# Mutating a nanobody against a sponge death domain-containing protein

The target was a death domain-containing protein from Amphimedon queenslandica.

Target sequence, possibly a single domain: MASFGAISILYGRTLNIGDLDEVIALLERHNYSKASYNRLGLRLKISQNTLEKIKKDYREVDPCFTECLASWLRKADGVKKPTIGTLIAALRGIGENAVADGIDRERQ

Starting nanobody, numbered sequentially like the target: QVQLVESGGGLVQAGGSLRLSCAASGSSISFYFMGWYRQAPGKQRELVAAIFARGKLDYADSVKGRFTLSRDNAKNTVYLQMNSLKPEDTAVYYCNVIIRRSYWGQGTQVTVSS

The predicted pose of the binder on its target:
């Protein structure tokens, strides 16, 4: 059954900061644990310095996770093309294979 | 359940000002992302302004210096002060909060006439 405005609007293109809500919704419905946001950020090519700044500025997991994704979507630290494909690869790289599989299945 | 109610939209001449409000109920918004988005007919939705948990503000380049976002935690409300309005600011403006998931208001129309 098709989701309302779902993953199809995110595939096949470079994402931007205006997609933040949809990316968060995607991760949430596939039960991504936000506690690993630091490891995810590194795999998405956000620098350790930026992630440490996020932790100092926000402290709590939910806002840190949100700011980490926002940095990625704004192409911080030389991020070139934020895409669903790079998100899936990063999730697999930190061992979140069930989350990555769930997102991948929505593409199909 | 979180509900968001936008208000403050309307018709204004170029150069004018409007103040949009987004009142939240059902949950405090103090420690969460709040954003104003806009969508003009035939265009993609774009983020206009956002405020994060500790008050960090982010603005679209097209509105920097003209729009000011603020949050009143006691009233559980976010405001968008829009000054020096231009016809290209014409759009439906939507309030968004992310509390583990997105919640959206119904939108408020802003029309800027030349």
């Amino acid at each position: 059954m098709a989701s309302f405005g779902a993953i199809s609007i995110l595939y096949g293109r470079t994402l931007n900061i205006g997609d933040l809500d949809e990316v968060i919704a995607l991760l949430e419905r596939h039960n991504y644990s936000k506690a690993s946001y630091n490891r995810l950020g590194l795999r998405l090519k956000i620098s350790q310095n930026t992630l440490e700044k996020i932790k100092k500025d926000y402290r709590e997991v939910d806002p840190c996770f949100t700011e980490c994704l926002a940095s990625w979507l704004r192409k911080a630290d030389g991020v070139k093309k934020p895409t669903i494909g790079t998100l899936i690869a990063a999730l697999r790289g930190i061992g979140e294979n069930a989350v990555a599989d769930g997102i991948d299945r929505e593409r199909q | 359940q979180v509900q968001l109610v936008e208000s403050g939209g309307g018709l204004v001449q170029a150069g004018g000002s409007l103040r949009l409000s987004c009142a939240a109920s059902g949950s405090s918004i103090s420690f969460y992302f709040m954003g104003w988005y806009r969508q003009a007919p035939g265009k993609q939705r774009e983020l206009v302004a956002a405020i994060f948990a500790r008050g960090k503000l982010d603005y679209a380049d097209s509105v920097k210096g003209r729009f000011t976002l603020s949050r009143d935690n006691a009233k559980n409300t976010v405001y968008l002060q829009m000054n020096s309005l231009k016809p290209e600011d014409t759009a439906v403006y939507y309030c968004n909060v992310i509390i583990r998931r997105s919640y959206w208001g119904q939108g408020t129309q802003v029309t800027v006439s030349s």

Every structure and binding outcome described here came from computation, with no experimental measurement behind it.

## Round 1: F52A and I98M

The nanobody mutations F52A in CDR2 and I98M in CDR3 were predicted to be tolerated without gain, so the starting sequence remained the working design. F52 had rested against target A70, whereas A52 only grazed E67 and R74. M98 retained isoleucine's contacts with target D21 and I24 but lost L20. Nearby, binder K56 gave up its salt bridge to target E67, while binder F33 reached target I17. Such gains and losses may have cancelled out.

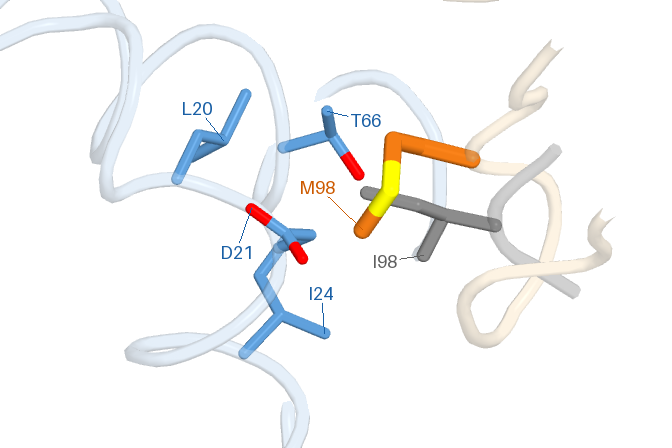
I98M, with the old side chain in gray, the new one in orange and target L20, D21, I24 and T66 in blue. In every panel, a dashed line is a polar contact in that particular model; the text counts only contacts that most of the models share.

## Round 2: F52L, I99K and S102N

Combining F52L in CDR2 with I99K and S102N in CDR3 was predicted to boost binding, and all three entered the working design. Leucine at 52 lay against target R74 instead of A70, and K99 made only glancing contacts. Where S102 had hardly reached target D21, N102 packed against it and hydrogen-bonded to its backbone. Asparagine's longer reach and amide group offered a plausible explanation, although its contribution was not isolated.

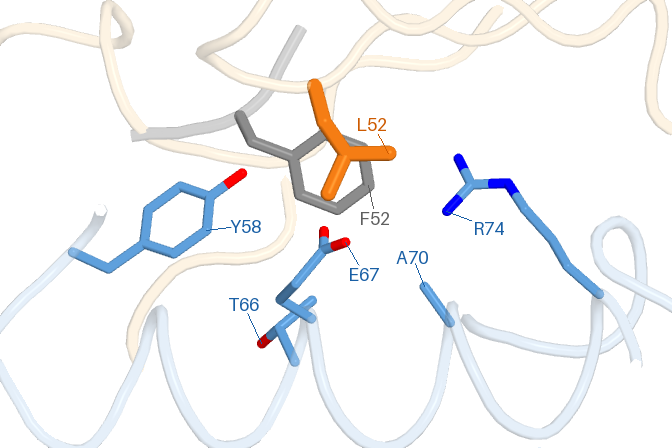
F52L beside target Y58, T66, E67, A70 and R74.

## Round 3: D58Y and N102L

D58Y in CDR2, paired with N102L in CDR3, came out far behind in the prediction, and both were discarded. Binder D58 had touched target I17 and formed a salt bridge with R74. The variant could not be placed reliably on the target, so its contacts were unknown. Chemically, however, tyrosine lacked the charge for that bridge, and leucine's side chain could not replace the hydrogen bond from N102 to target D21.

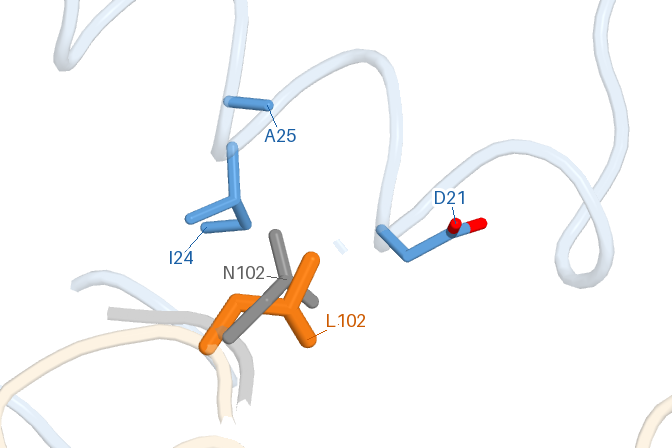
N102L near target D21, I24 and A25, with the variant superimposed on the earlier design's pose.

## Round 4: R100D

On its own, the CDR3 charge reversal R100D was predicted to be advantageous, and it was kept. Arginine and aspartate made the same backbone hydrogen bond to target K34, so direct contacts did not explain the gain. One possibility was that a negative side chain suited the neighborhood of that lysine better than a positive one.

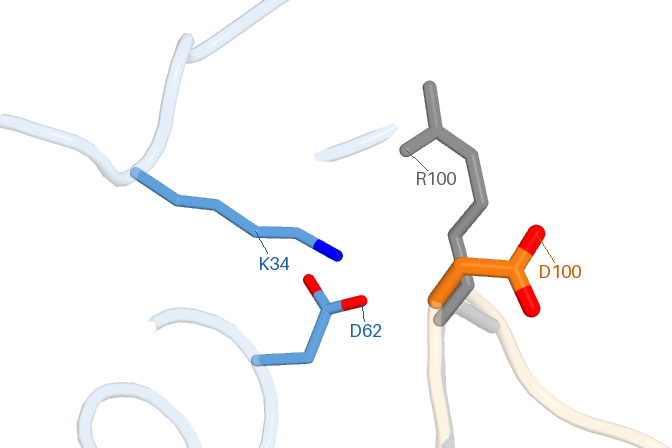
R100D with target K34 and D62.

## Round 5: A53V and R54S

The adjacent CDR2 mutations A53V and R54S came out far ahead in the prediction and joined the working design. A53 had contacted only target Y58, but the branched valine also reached P63, T66 and E67. S54 merely brushed the target, giving up arginine's packing and its salt bridge with target D57.

Fuller packing at 53 probably helped, though removing the long arginine may also have mattered. Either way, a salt bridge could be lost while the design as a whole improved.

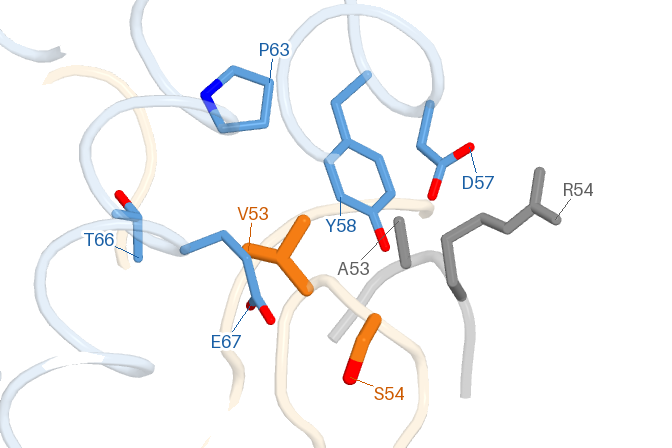
A53V and R54S among target D57, Y58, P63, T66 and E67.

## Round 6: L52F and D100Y

Restoring phenylalanine in CDR2 with L52F, alongside D100Y in CDR3, was predicted to diminish binding sharply. Neither was retained. L52 had leaned on target R74 and D100 had bonded through its backbone to target K34, but the variant had no dependable binding geometry. Since the starting nanobody had accommodated F52, suspicion fell more on the bulky, uncharged tyrosine, although the remodelled CDR2 might no longer have suited phenylalanine.

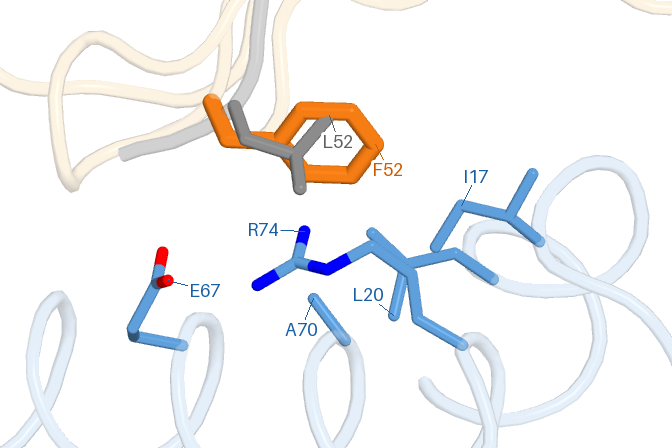
L52F surrounded by target I17, L20, E67, A70 and R74.

## Round 7: R101G

The single CDR3 mutation R101G was predicted to be severely damaging, leaving the working design unchanged. R101 had only skimmed target E28 and K34, and G101 still skimmed E28, so the contacts explained little. Glycine allows much more backbone freedom and may have loosened the loop that positioned binder D100 and N102.

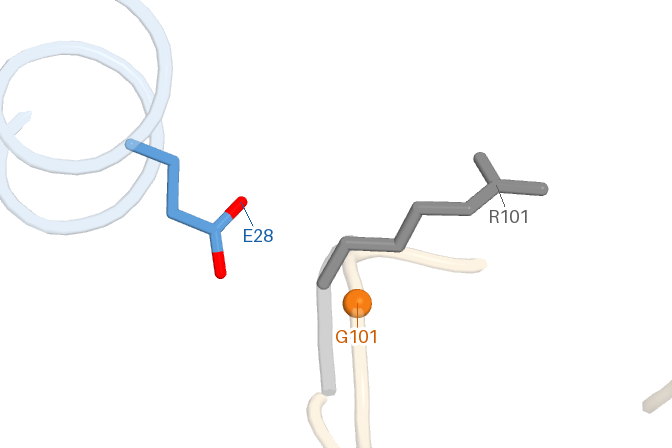
R101G next to target E28.

## Round 8: F31G, D58Y and N102L

A variant with F31G in CDR1, D58Y in CDR2 and N102L in CDR3 fell far behind in the prediction and was dropped. No trustworthy pose emerged. F31 had made only faint contact with target P63, while D58 and N102 had held target R74 and D21, respectively. The resemblance to round 3 implicated the shared mutations without distinguishing between them.

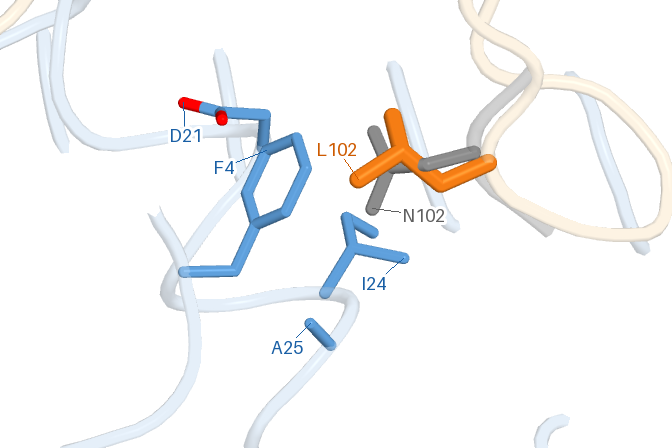
N102L with target F4, D21, I24 and A25, the variant overlaid on the earlier design's pose.

## Round 9: K56S and D58Y

Together, K56S and D58Y in CDR2 were predicted to boost binding, and both were carried forward. K56 had held a positive charge close to target R74, whereas S56 made no lasting contact. Binder Y58 exchanged aspartate's salt bridge with target R74 for packing against I17.

Relief of repulsion and a hydrophobic contact may together have outweighed the lost bridge. The result also made N102L the likelier culprit in rounds 3 and 8, unless the tyrosine depended on having serine at 56.

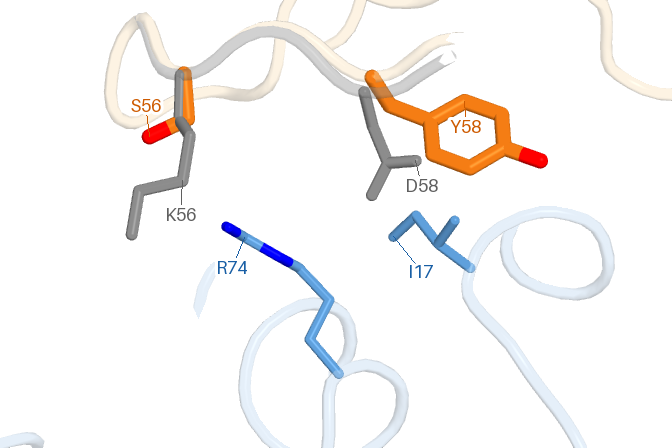
K56S and D58Y alongside target I17 and R74.

## Round 10: D100R and N102K

Introducing D100R and N102K into CDR3 was predicted to be highly damaging, and the pair was rejected. The original residues had hydrogen-bonded to target K34 and D21, while the variant's placement was too uncertain to interpret. Reversing round 4 probably contributed, and lysine may have been a poor substitute for the compact amide at 102, despite the acidic D21 nearby.

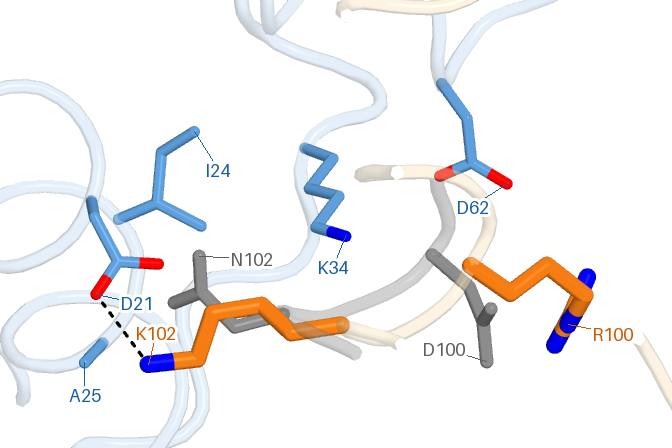
D100R and N102K with target D21, I24, A25, K34 and D62.

## Round 11: S54D and K99Y

With S54D in CDR2 and K99Y in CDR3, predicted binding diminished greatly, so the working design stood. S54 had by then formed a backbone hydrogen bond to target E67. D54 bonded to target Y58 instead and gained a salt bridge with R74, but brought its negative charge close to E67. Y99, like K99, scarcely met the target, and binder I98 lost contact with target T66. Repulsion and poorer CDR3 packing could each have outweighed the new bridge.

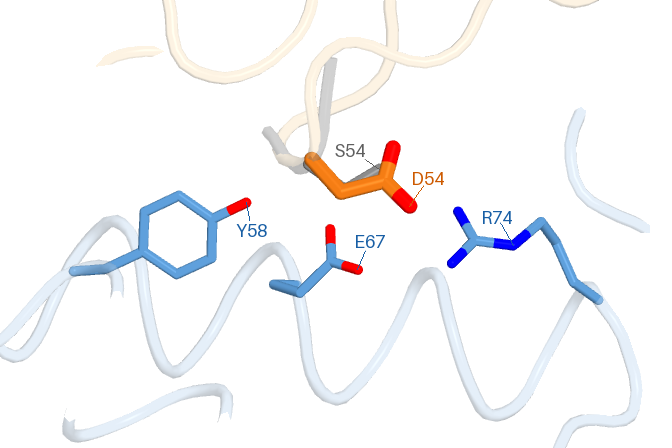
S54D near target Y58, E67 and R74.

## Round 12: F33W and R101K

The conservative mutations F33W in CDR1 and R101K in CDR3 came out about level in the prediction and were not adopted. Tryptophan covered target I17 and L20 just as phenylalanine had. K101 settled against target E28, and binder Y32 gained a hydrogen bond to target E60. Preserving the aromatic and basic character of these positions appeared sufficient, while the added contacts brought no evident benefit.

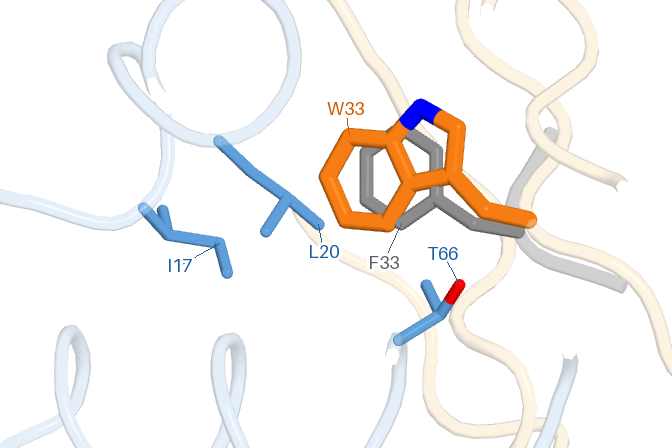
F33W with target I17, L20 and T66.

## Round 13: Y32M, S54M and I98V

Y32M in CDR1, S54M in CDR2 and I98V in CDR3 were jointly predicted to be very damaging, and none was kept. M32 lost tyrosine's contact with target P63. The shorter V98 still reached target I24 and T66 but no longer L20 or D21. Meanwhile, M54 spread across target K53, Y58 and E67, and CDR2 gained backbone hydrogen bonds. Those additions apparently could not repay the lost packing, or carried a cost of their own.

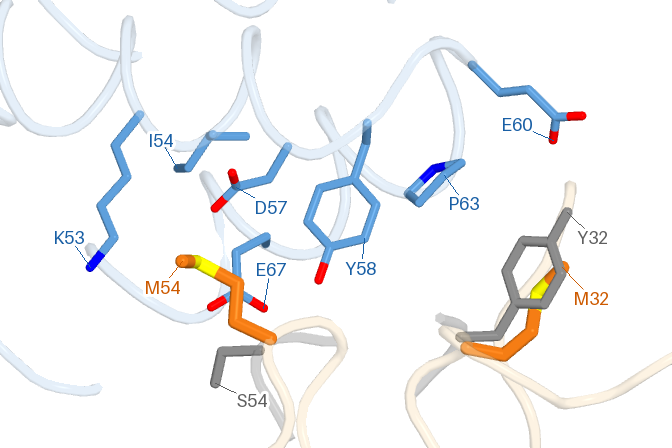
S54M and Y32M among target K53, I54, D57, Y58, E60, P63 and E67.

## Round 14: Y32R, S54E and D100A

The prediction put Y32R in CDR1, S54E in CDR2 and D100A in CDR3 far behind the working design, which stayed in place. R32 traded packing on target P63 for a salt bridge with E60. E54 bridged to target R74 but, like aspartate before it, sat near the similarly charged E67. A100 preserved the backbone bond to target K34 without the negative charge.

Binder R101 also paired with target E28, while binder I98 lost target D21. The new salt bridges may have counted for little because, on a protein surface, charged groups already interact well with water.

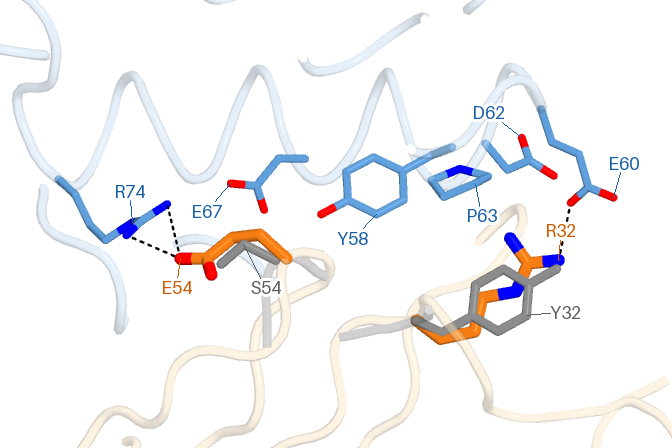
S54E and Y32R beside target Y58, E60, D62, P63, E67 and R74.

## Round 15: V53I and N102S

Pairing V53I in CDR2 with the CDR3 reversion N102S was predicted to diminish binding substantially, and both were set aside. I53 kept all of valine's packing partners and added a backbone hydrogen bond to target Y58. S102 lost the hydrogen bond to target D21, and binder Y37 stopped packing against that residue. A looser hold around D21 seemed the simpler explanation, though crowding by isoleucine could not be excluded.

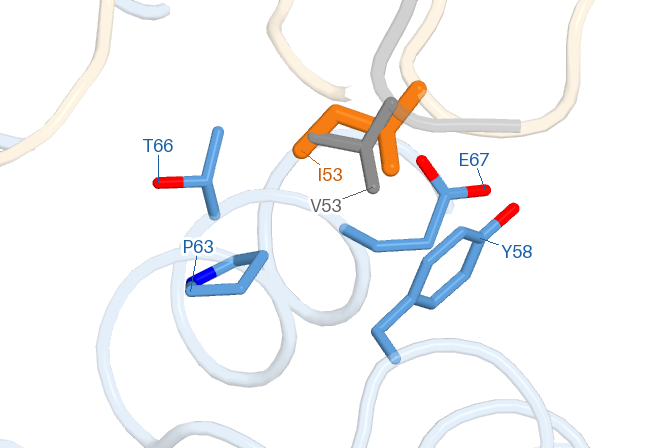
V53I with target Y58, P63, T66 and E67.

## Round 16: V53K

By itself, V53K in CDR2 was predicted to be strongly damaging, so valine stayed. The nanobody shifted on the target, and its K53 made a backbone hydrogen bond to target D21 in place of valine's packing. Binder Y32, Y37 and L52 lost their packing against target P63, D21 and R74, respectively. A long, charged side chain apparently did not fit the patch that valine had occupied.

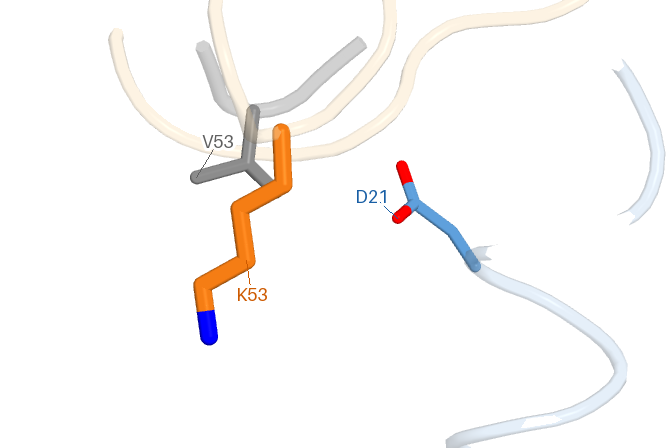
V53K and target D21, with the old binder superimposed on the new pose.

## The resulting design

The best design was the one from round 9, carrying F52L, A53V, R54S, K56S, D58Y, I99K, R100D and S102N. It came out far ahead of the start in the prediction, with a confidently modelled interface.

Its sequence: QVQLVESGGGLVQAGGSLRLSCAASGSSISFYFMGWYRQAPGKQRELVAAILVSGSLYYADSVKGRFTLSRDNAKNTVYLQMNSLKPEDTAVYYCNVIKDRNYWGQGTQVTVSS

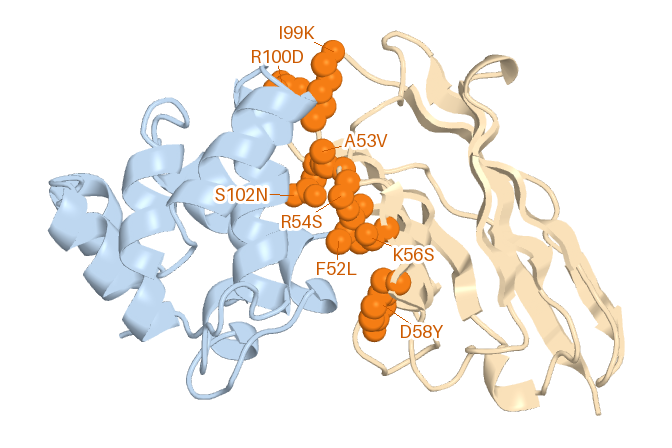
The whole final complex, with the target in pale blue, the binder in pale orange and side chains that differ from the start as orange spheres.

## What this target wants from a binder

In CDR2, the predictions favored a compact hydrophobic valine at 53 against target Y58, P63, T66 and E67, with a small serine beside it at 54. They also favored hydrophobic or aromatic cover for target I17, supplied by binder F33, L47, L52 and Y58, and a small neutral residue at 56 near target R74. Binder Y32 added an aromatic contact with target P63.

Target D21 was the other focus, engaged by framework residues Y37, R45 and W104 and by CDR3. In that loop, the preferred residues were isoleucine at 98, spanning target L20, D21, I24 and T66, asparagine at 102, bonding to the D21 backbone, and aspartate over arginine at 100, near target K34.

The clearest things to avoid were lysine at binder position 53 and glycine at 101, each tested alone. Evidence from combined mutations also argued against acidic or long side chains at 54 and against replacing Y32, D100 or N102. Overall, the predictions favored preserving close packing and well-placed hydrogen bonds over adding salt bridges.